# Swapping side chains on a minibinder for a nucleotide pyrophosphohydrolase

The target is a nucleotide pyrophosphohydrolase from Weiservirinae.

Target sequence: MRVMAEVDREPVEDSVRKWRSAGRHYAKQAQELVLAIDDEADDLDEESRARRLVDVTTLAALASMYFAMAADVDCFGKLPPAADPADEQ

Starting binder sequence: SSYKGAKEFIKQLKEALEKADKIGSKKATASSIQILFKAFKDFMEDKSESYKKEMKEVYKAFKALYKASKDDDVTDKEFMKLIKKLLKIL

Predicted structure:
Amino acid sequence: MRVMAEVDREPVEDSVRKWRSAGRHYAKQAQELVLAIDDEADDLDEESRARRLVDVTTLAALASMYFAMAADVDCFGKLPPAADPADEQ
Amino acid sequence: SSYKGAKEFIKQLKEALEKADKIGSKKATASSIQILFKAFKDFMEDKSESYKKEMKEVYKAFKALYKASKDDDVTDKEFMKLIKKLLKIL
């Protein structure tokens, strides 16, 4: 029985593509939250602003985590990136 | 999915949880914990059954922490205890 045959169901390039997409998603969310905080600055109390800033930091960290995962695979020569940075396509 | 990528995700997740533990306030960190759990769920969805078995206790502890983040009756002390429990098994 080939138990390990199901460990990697996807090509490495599909995983890199998914991780980059997740990284952009969280980066966009972090950016949108920063803009919302700035837009509502006069209406936010200090505690609410601080909580949102912790969330910005968390979203940015998640973006970095996914980009690092994608870069780690590329750096160790598993596959070149399957697609160029086609963020606007 | 790369097994090295999974190790890097878990390493960085541990660092984020250590930061939340250092803050020491449920009020300040609950939303961030919820964000992290949703990211962890998404991360786990495309993993092999073998990896999901390996991470079963981590998932249970994180889900308990997520539920505690939404429960107004959970104190800071109880919440930080759950973070520490999760960190021990990561």

All structures and changes in binding here are computed, by a model that rates predicted interfaces, rather than measured.

## Arginine in place of Ala16

Ala16, in the binder's first helix, has no stable contact with the target. What does arginine do here?

Predicted binding is much stronger, and this variant becomes the best design so far. Arg16 rests against target Ala61, as does binder Gln12 now. The longer side chain probably spans a gap that alanine leaves open.

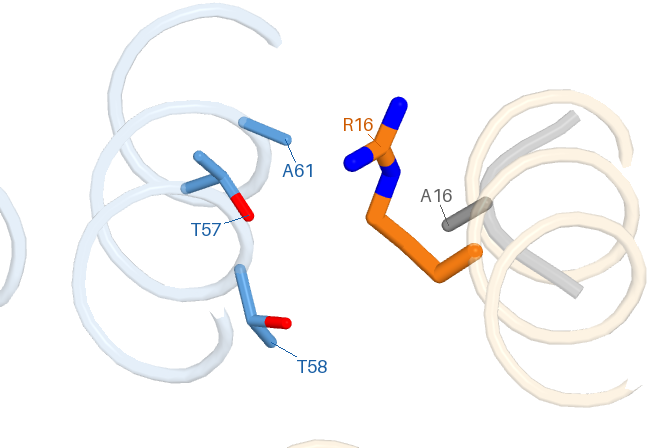
Arginine (orange) in place of Ala16 (gray), with target Thr57, Thr58 and Ala61 (blue). Throughout, dashed lines are the polar contacts of just the one model drawn; the text goes by what most predictions agree on, which may be fewer bonds.

## Methionine in place of Leu36

Leu36, in the binder's second helix, lies against target Thr58 and Leu62. How does methionine, also hydrophobic, compare?

The variant ranks far lower. Met36 only grazes Thr58 and loses Leu62, which suggests that branched leucine fits this patch better than a slender, flexible chain.

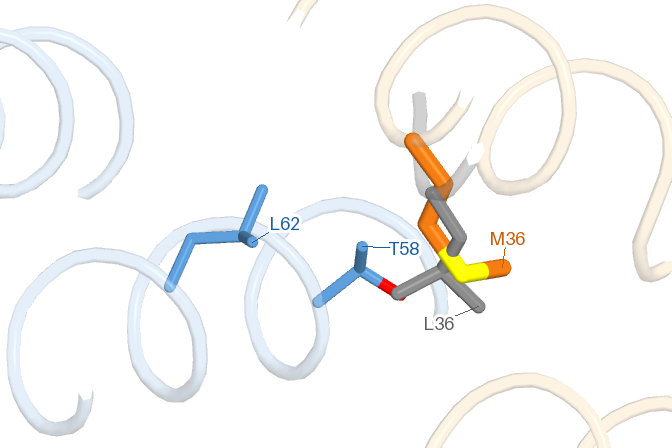
Methionine in place of Leu36, with target Thr58 and Leu62.

## Arginine in place of Ser31

The binder's Ser31, in the second helix, hydrogen-bonds to target Asp55. What happens when that acid is offered a positively charged arginine?

The result is far inferior by the score. The binder cannot be placed reliably, so there are no contacts to interpret. Arginine may simply be too large here.

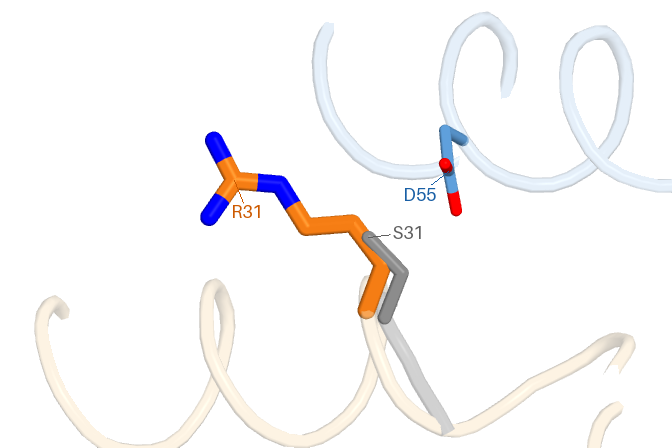
Arginine in place of Ser31, with target Asp55.

## Leucine in place of Arg16

Binder Arg16 touches target Ala61. Does swapping it for uncharged leucine matter?

Predicted binding is about the same, and arginine stays. Leu16 meets target Thr58 and Ala61, so reaching this surface seems to count for more than carrying a charge.

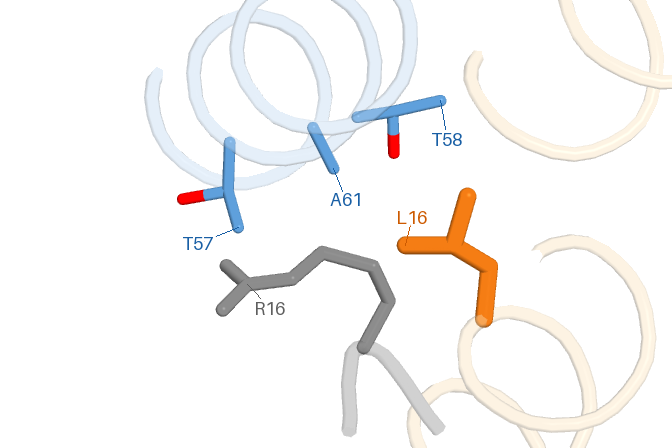
Leucine in place of Arg16, with target Thr57, Thr58 and Ala61.

## Aspartate in place of Ala28

Ala28, in the binder's second helix, brushes target Arg51 and Val54. How does a negative charge fare here?

The variant ranks lower. The binder adopts a different pose, with Asp28 skimming Val54 and forming no salt bridge to Arg51. The target's nearby acids, Glu47 and Asp55, may disfavor another carboxylate.

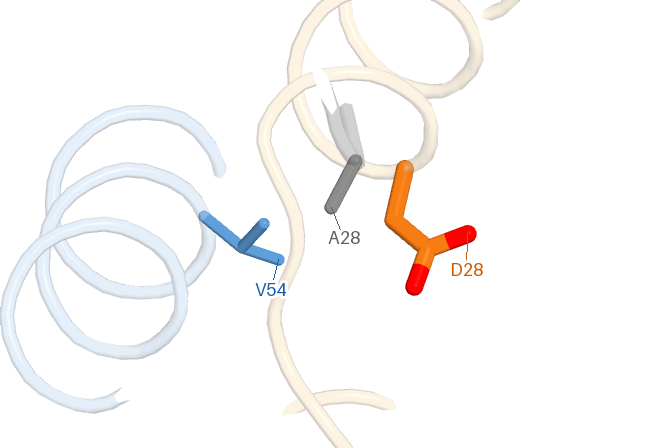
Aspartate in place of Ala28, with target Val54 and the old binder overlaid on the new pose.

## Tyrosines in place of Lys27 and Leu36

In the binder's second helix, Lys27 sits near the like charge of target Arg51, while Leu36 contacts target Thr58 and Leu62. What if both become tyrosine?

Predicted binding is much weaker. Tyr27 lies along target Glu47 and Arg51 and hydrogen-bonds to Ser48, and Tyr36 keeps leucine's partners. However, binder Gln12 loses target Ala61, and binder Ile23 loses target Val54. The rings may hold the first helix away, though neither swap can be blamed alone.

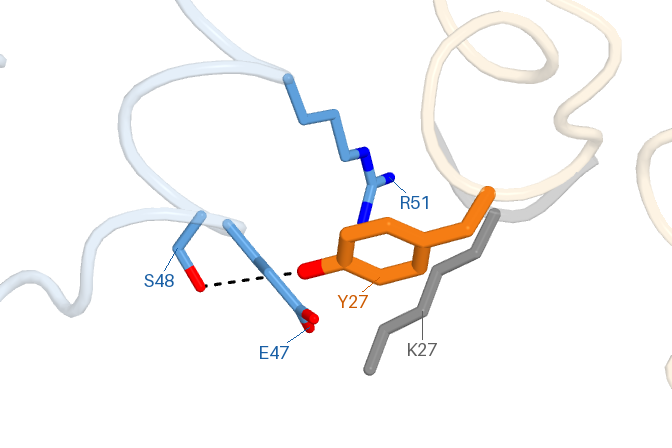
Tyrosine in place of Lys27, with target Glu47, Ser48 and Arg51.

## Valine in place of Ile35

Ile35, in the binder's second helix, nestles among target Asp55, Thr58 and Leu59. What does valine, one carbon smaller, change?

This variant is far inferior by the score. The pose shifts, and Val35 touches target Leu62 instead. Isoleucine's extra reach probably helps seat the helix.

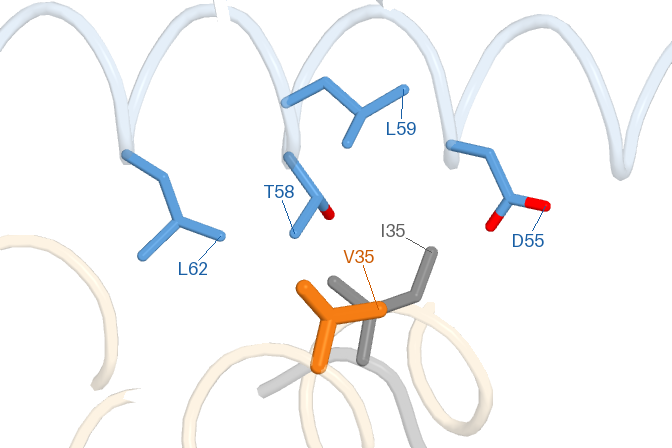
Valine in place of Ile35, with target Asp55, Thr58, Leu59 and Leu62.

## Threonine in place of Ile35

Binder Ile35 touches the target's polar Asp55 and Thr58 as well as Leu59. Does threonine, with its hydroxyl, suit that mixture?

It ranks far lower. Thr35 makes only glancing contact with target Tyr26, Leu59 and Leu62. As with valine, a shorter side chain apparently leaves the site underfilled.

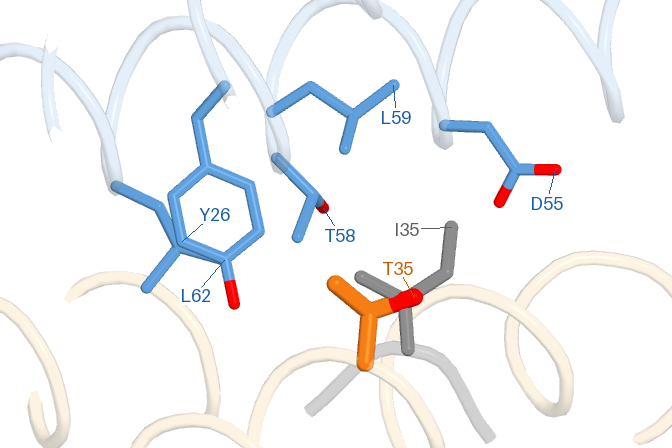
Threonine in place of Ile35, with target Tyr26, Asp55, Thr58, Leu59 and Leu62.

## Leucine in place of Glu8

Glu8, in the binder's first helix, lightly touches target Met65 and Met69. What follows from swapping it for leucine?

The variant is superior by the score and becomes the best design so far. Leu8 settles against Met69. These hydrophobic methionines likely prefer a nonpolar neighbor to a charged one.

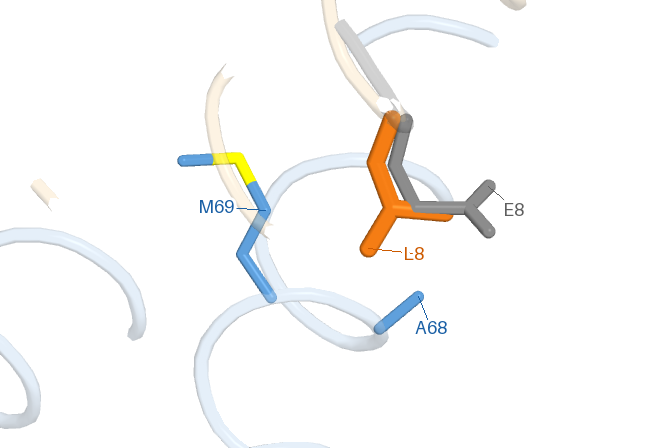
Leucine in place of Glu8, with target Ala68 and Met69.

## Alanine in place of Lys4, leucine in place of Ala28

Lys4, in a binder loop, forms a salt bridge with target Asp72, while binder Ala28 just reaches target Arg51 and Val54. What comes of shrinking the first to alanine and enlarging the second to leucine?

Predicted binding is stronger, and both swaps join the best design so far. Ala4 has no lasting contact, but Leu28 fits against target Glu47, Ala50 and Arg51, and binder Arg16 gains a hydrogen bond to target Thr57. Charged side chains have hydrocarbon stems that leucine can cover. That packing plausibly outweighs the lost salt bridge, though neither swap is tested alone.

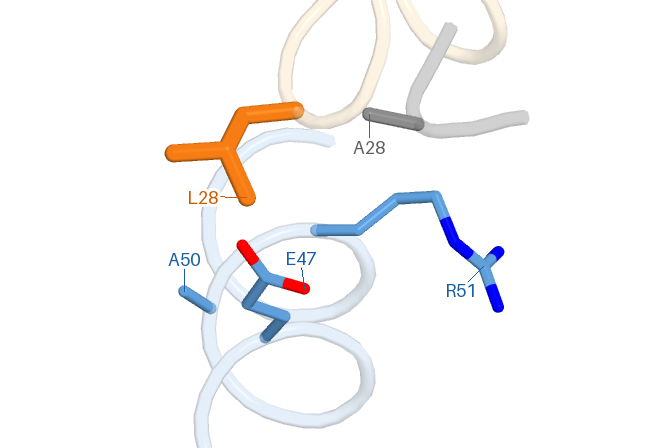
Leucine in place of Ala28, with target Glu47, Ala50 and Arg51.

## Valine in place of Leu28, proline in place of Ser32

Binder Leu28 covers target Glu47, Ala50 and Arg51. A turn along the helix, Ser32 touches target Thr58 and makes a backbone hydrogen bond to target Asp55. How do valine and proline serve in these spots?

The pair ranks far lower. In a different pose, Val28 has no stable partner and Pro32 meets target Val54. Proline lacks a backbone amide hydrogen to donate and valine has less reach than leucine, so either could be responsible.

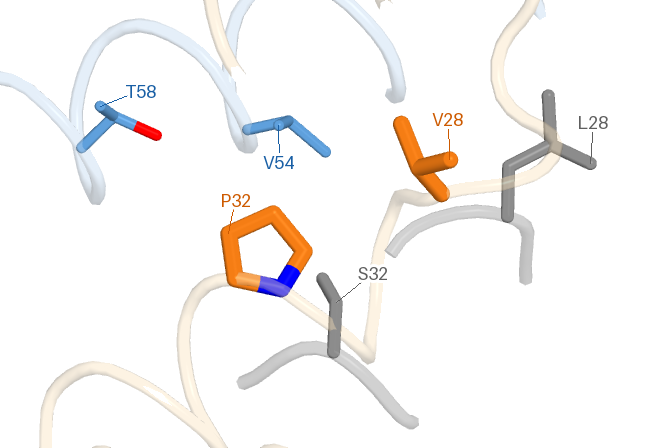
Valine in place of Leu28 and proline in place of Ser32, with target Val54 and Thr58 and the old binder overlaid on the new pose.

## Alanine in place of Gly5, methionine in place of Phe9

Gly5, in a binder loop, grazes target Trp19 and Met69, and Phe9, in the first helix, leans on target Met65. What do alanine and methionine bring?

Predicted binding is much weaker. The binder sits differently, and neither new residue holds a contact. Losing the aromatic ring or glycine's flexibility could explain this, but the effects cannot be separated.

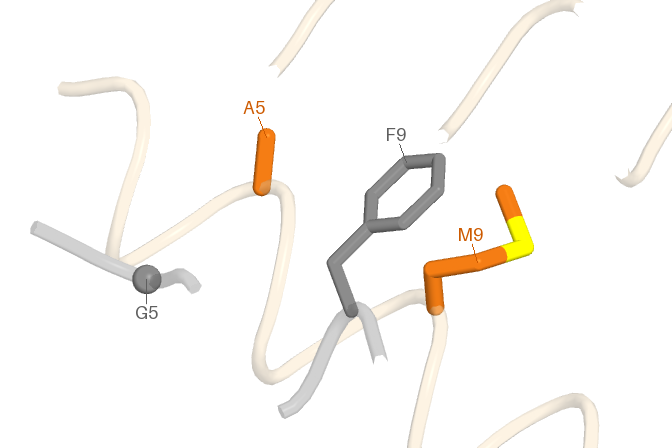
Methionine in place of Phe9 and alanine in place of Gly5, with the old binder overlaid on the new pose.

## Leucine in place of Ser1, aspartate in place of Ser31

Ser1, at the binder's tip, has no regular partner, whereas Ser31 hydrogen-bonds to target Asp55. Where does a variant with leucine and aspartate at these positions rank?

It falls far lower. The pose changes, Leu1 brushes target Met65, and Asp31 makes no stable contact. Repulsion from Asp55 is a reasonable suspect, although the leucine may contribute.

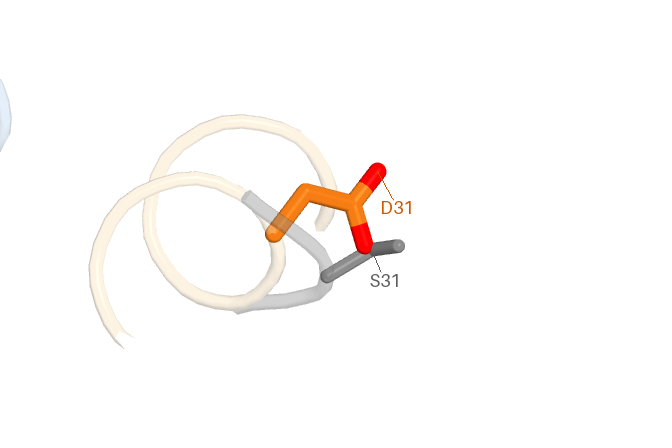
Aspartate in place of Ser31, with the old binder overlaid on the new pose.

## Histidine in place of Phe9, lysine in place of Arg16

Binder Phe9 contacts target Met65, while Arg16 touches target Ala61 and hydrogen-bonds to Thr57. Histidine keeps a ring and lysine keeps a charge, so how do they compare?

Together they are far inferior by the score. The binder takes another pose, in which neither engages the target steadily. Both variants that replace Phe9 fare badly, hinting that its nonpolar ring matters, but each carries a second swap.

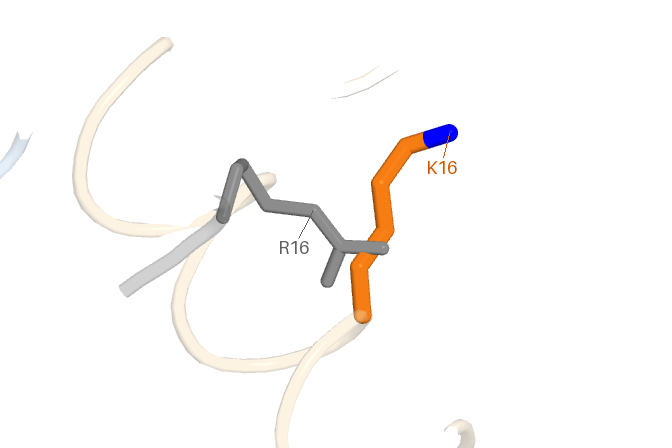
Lysine in place of Arg16, with the old binder overlaid on the new pose.

## Alanine in place of Leu8, valine in place of Gln12

On the binder's first helix, Leu8 meets target Met69, and Gln12 meets target Ala61 and Met65. What is the effect of trimming them to alanine and valine?

Predicted binding is essentially unchanged, so Leu8 and Gln12 stay. Ala8 still reaches Met69 and Val12 keeps Met65. Binder Phe9 adds contact with target Leu62, and Arg16 gains a hydrogen bond to target Thr58. These positions appear tolerant, though the two swaps could offset each other.

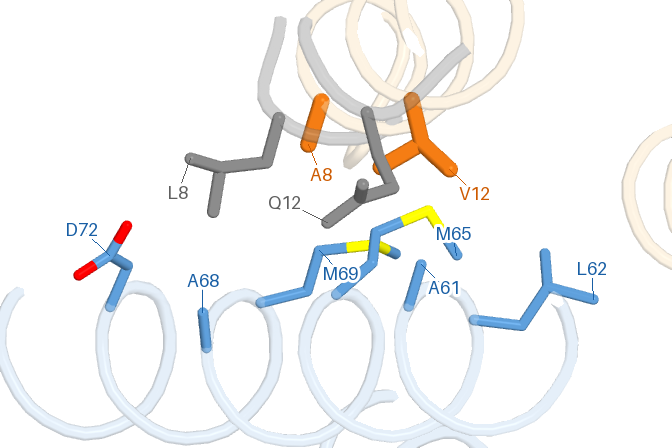
Alanine in place of Leu8 and valine in place of Gln12, with target residues including Ala61, Met65 and Met69.

## Lysine in place of Ser31

Binder Ser31 offers target Asp55 a hydrogen bond. What does lysine, positive like arginine but slimmer, do there?

Predicted binding is much weaker. Lys31 touches Asp55 without forming a salt bridge, and the pose shifts. Binder Arg16 loses its hydrogen bond to target Thr57, Leu28 parts from target Glu47, and Ile35 from Asp55. There seems to be too little room for a long side chain, even one of complementary charge.

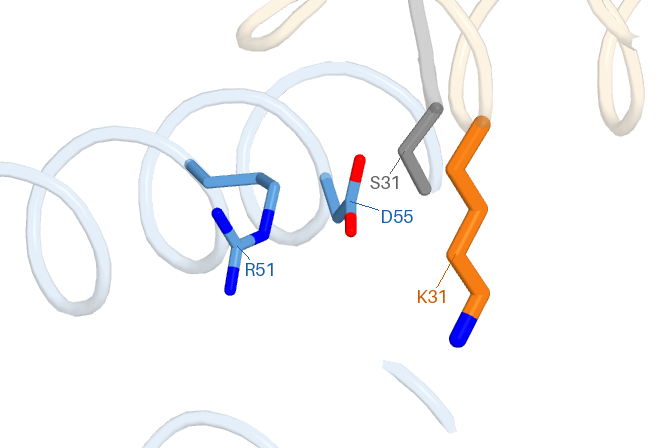
Lysine in place of Ser31, with target Arg51 and Asp55.

## The overall best design

The best design has alanine in place of Lys4, leucine in place of Glu8, arginine in place of Ala16 and leucine in place of Ala28. It ranks far higher than the start, and its interface is predicted with confidence.

Its sequence: SSYAGAKLFIKQLKERLEKADKIGSKKLTASSIQILFKAFKDFMEDKSESYKKEMKEVYKAFKALYKASKDDDVTDKEFMKLIKKLLKIL

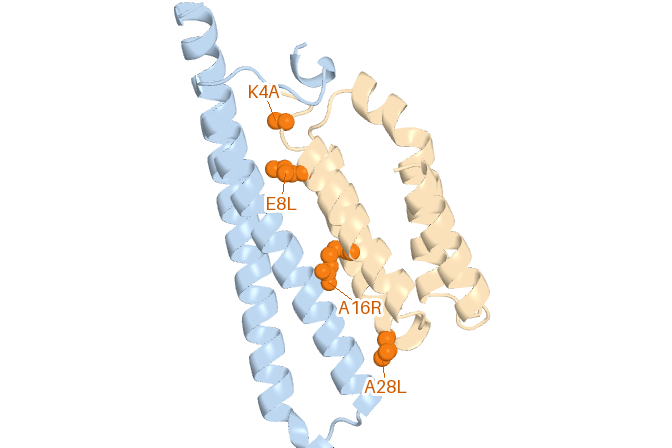
The final complex, with the target pale blue, the binder pale orange and side chains that differ from the start as orange spheres.

## What this target wants from a binder

The predictions favor a close fit between the binder's second helix and target Asp55, Thr58, Leu59 and Leu62. That means a small hydrogen-bonding serine at binder position 31, a backbone at 32 that can bond to Asp55, isoleucine at 35 and leucine at 36. Leucine at 28 extends the packing to target Glu47, Ala50 and Arg51, though its gain is seen only alongside alanine at 4.

On the binder's first helix, they favor a side chain at 16 that reaches target Ala61, with arginine and leucine about equal. They also favor a nonpolar residue at 8 beside target Met69, and probably phenylalanine at 9 against target Met65.

They argue against long or charged side chains at binder position 31, shorter ones at 35, methionine at 36 and aspartate at 28. Proline at 32 and tyrosines at 27 and 36 are also suspect, on the evidence of paired swaps only.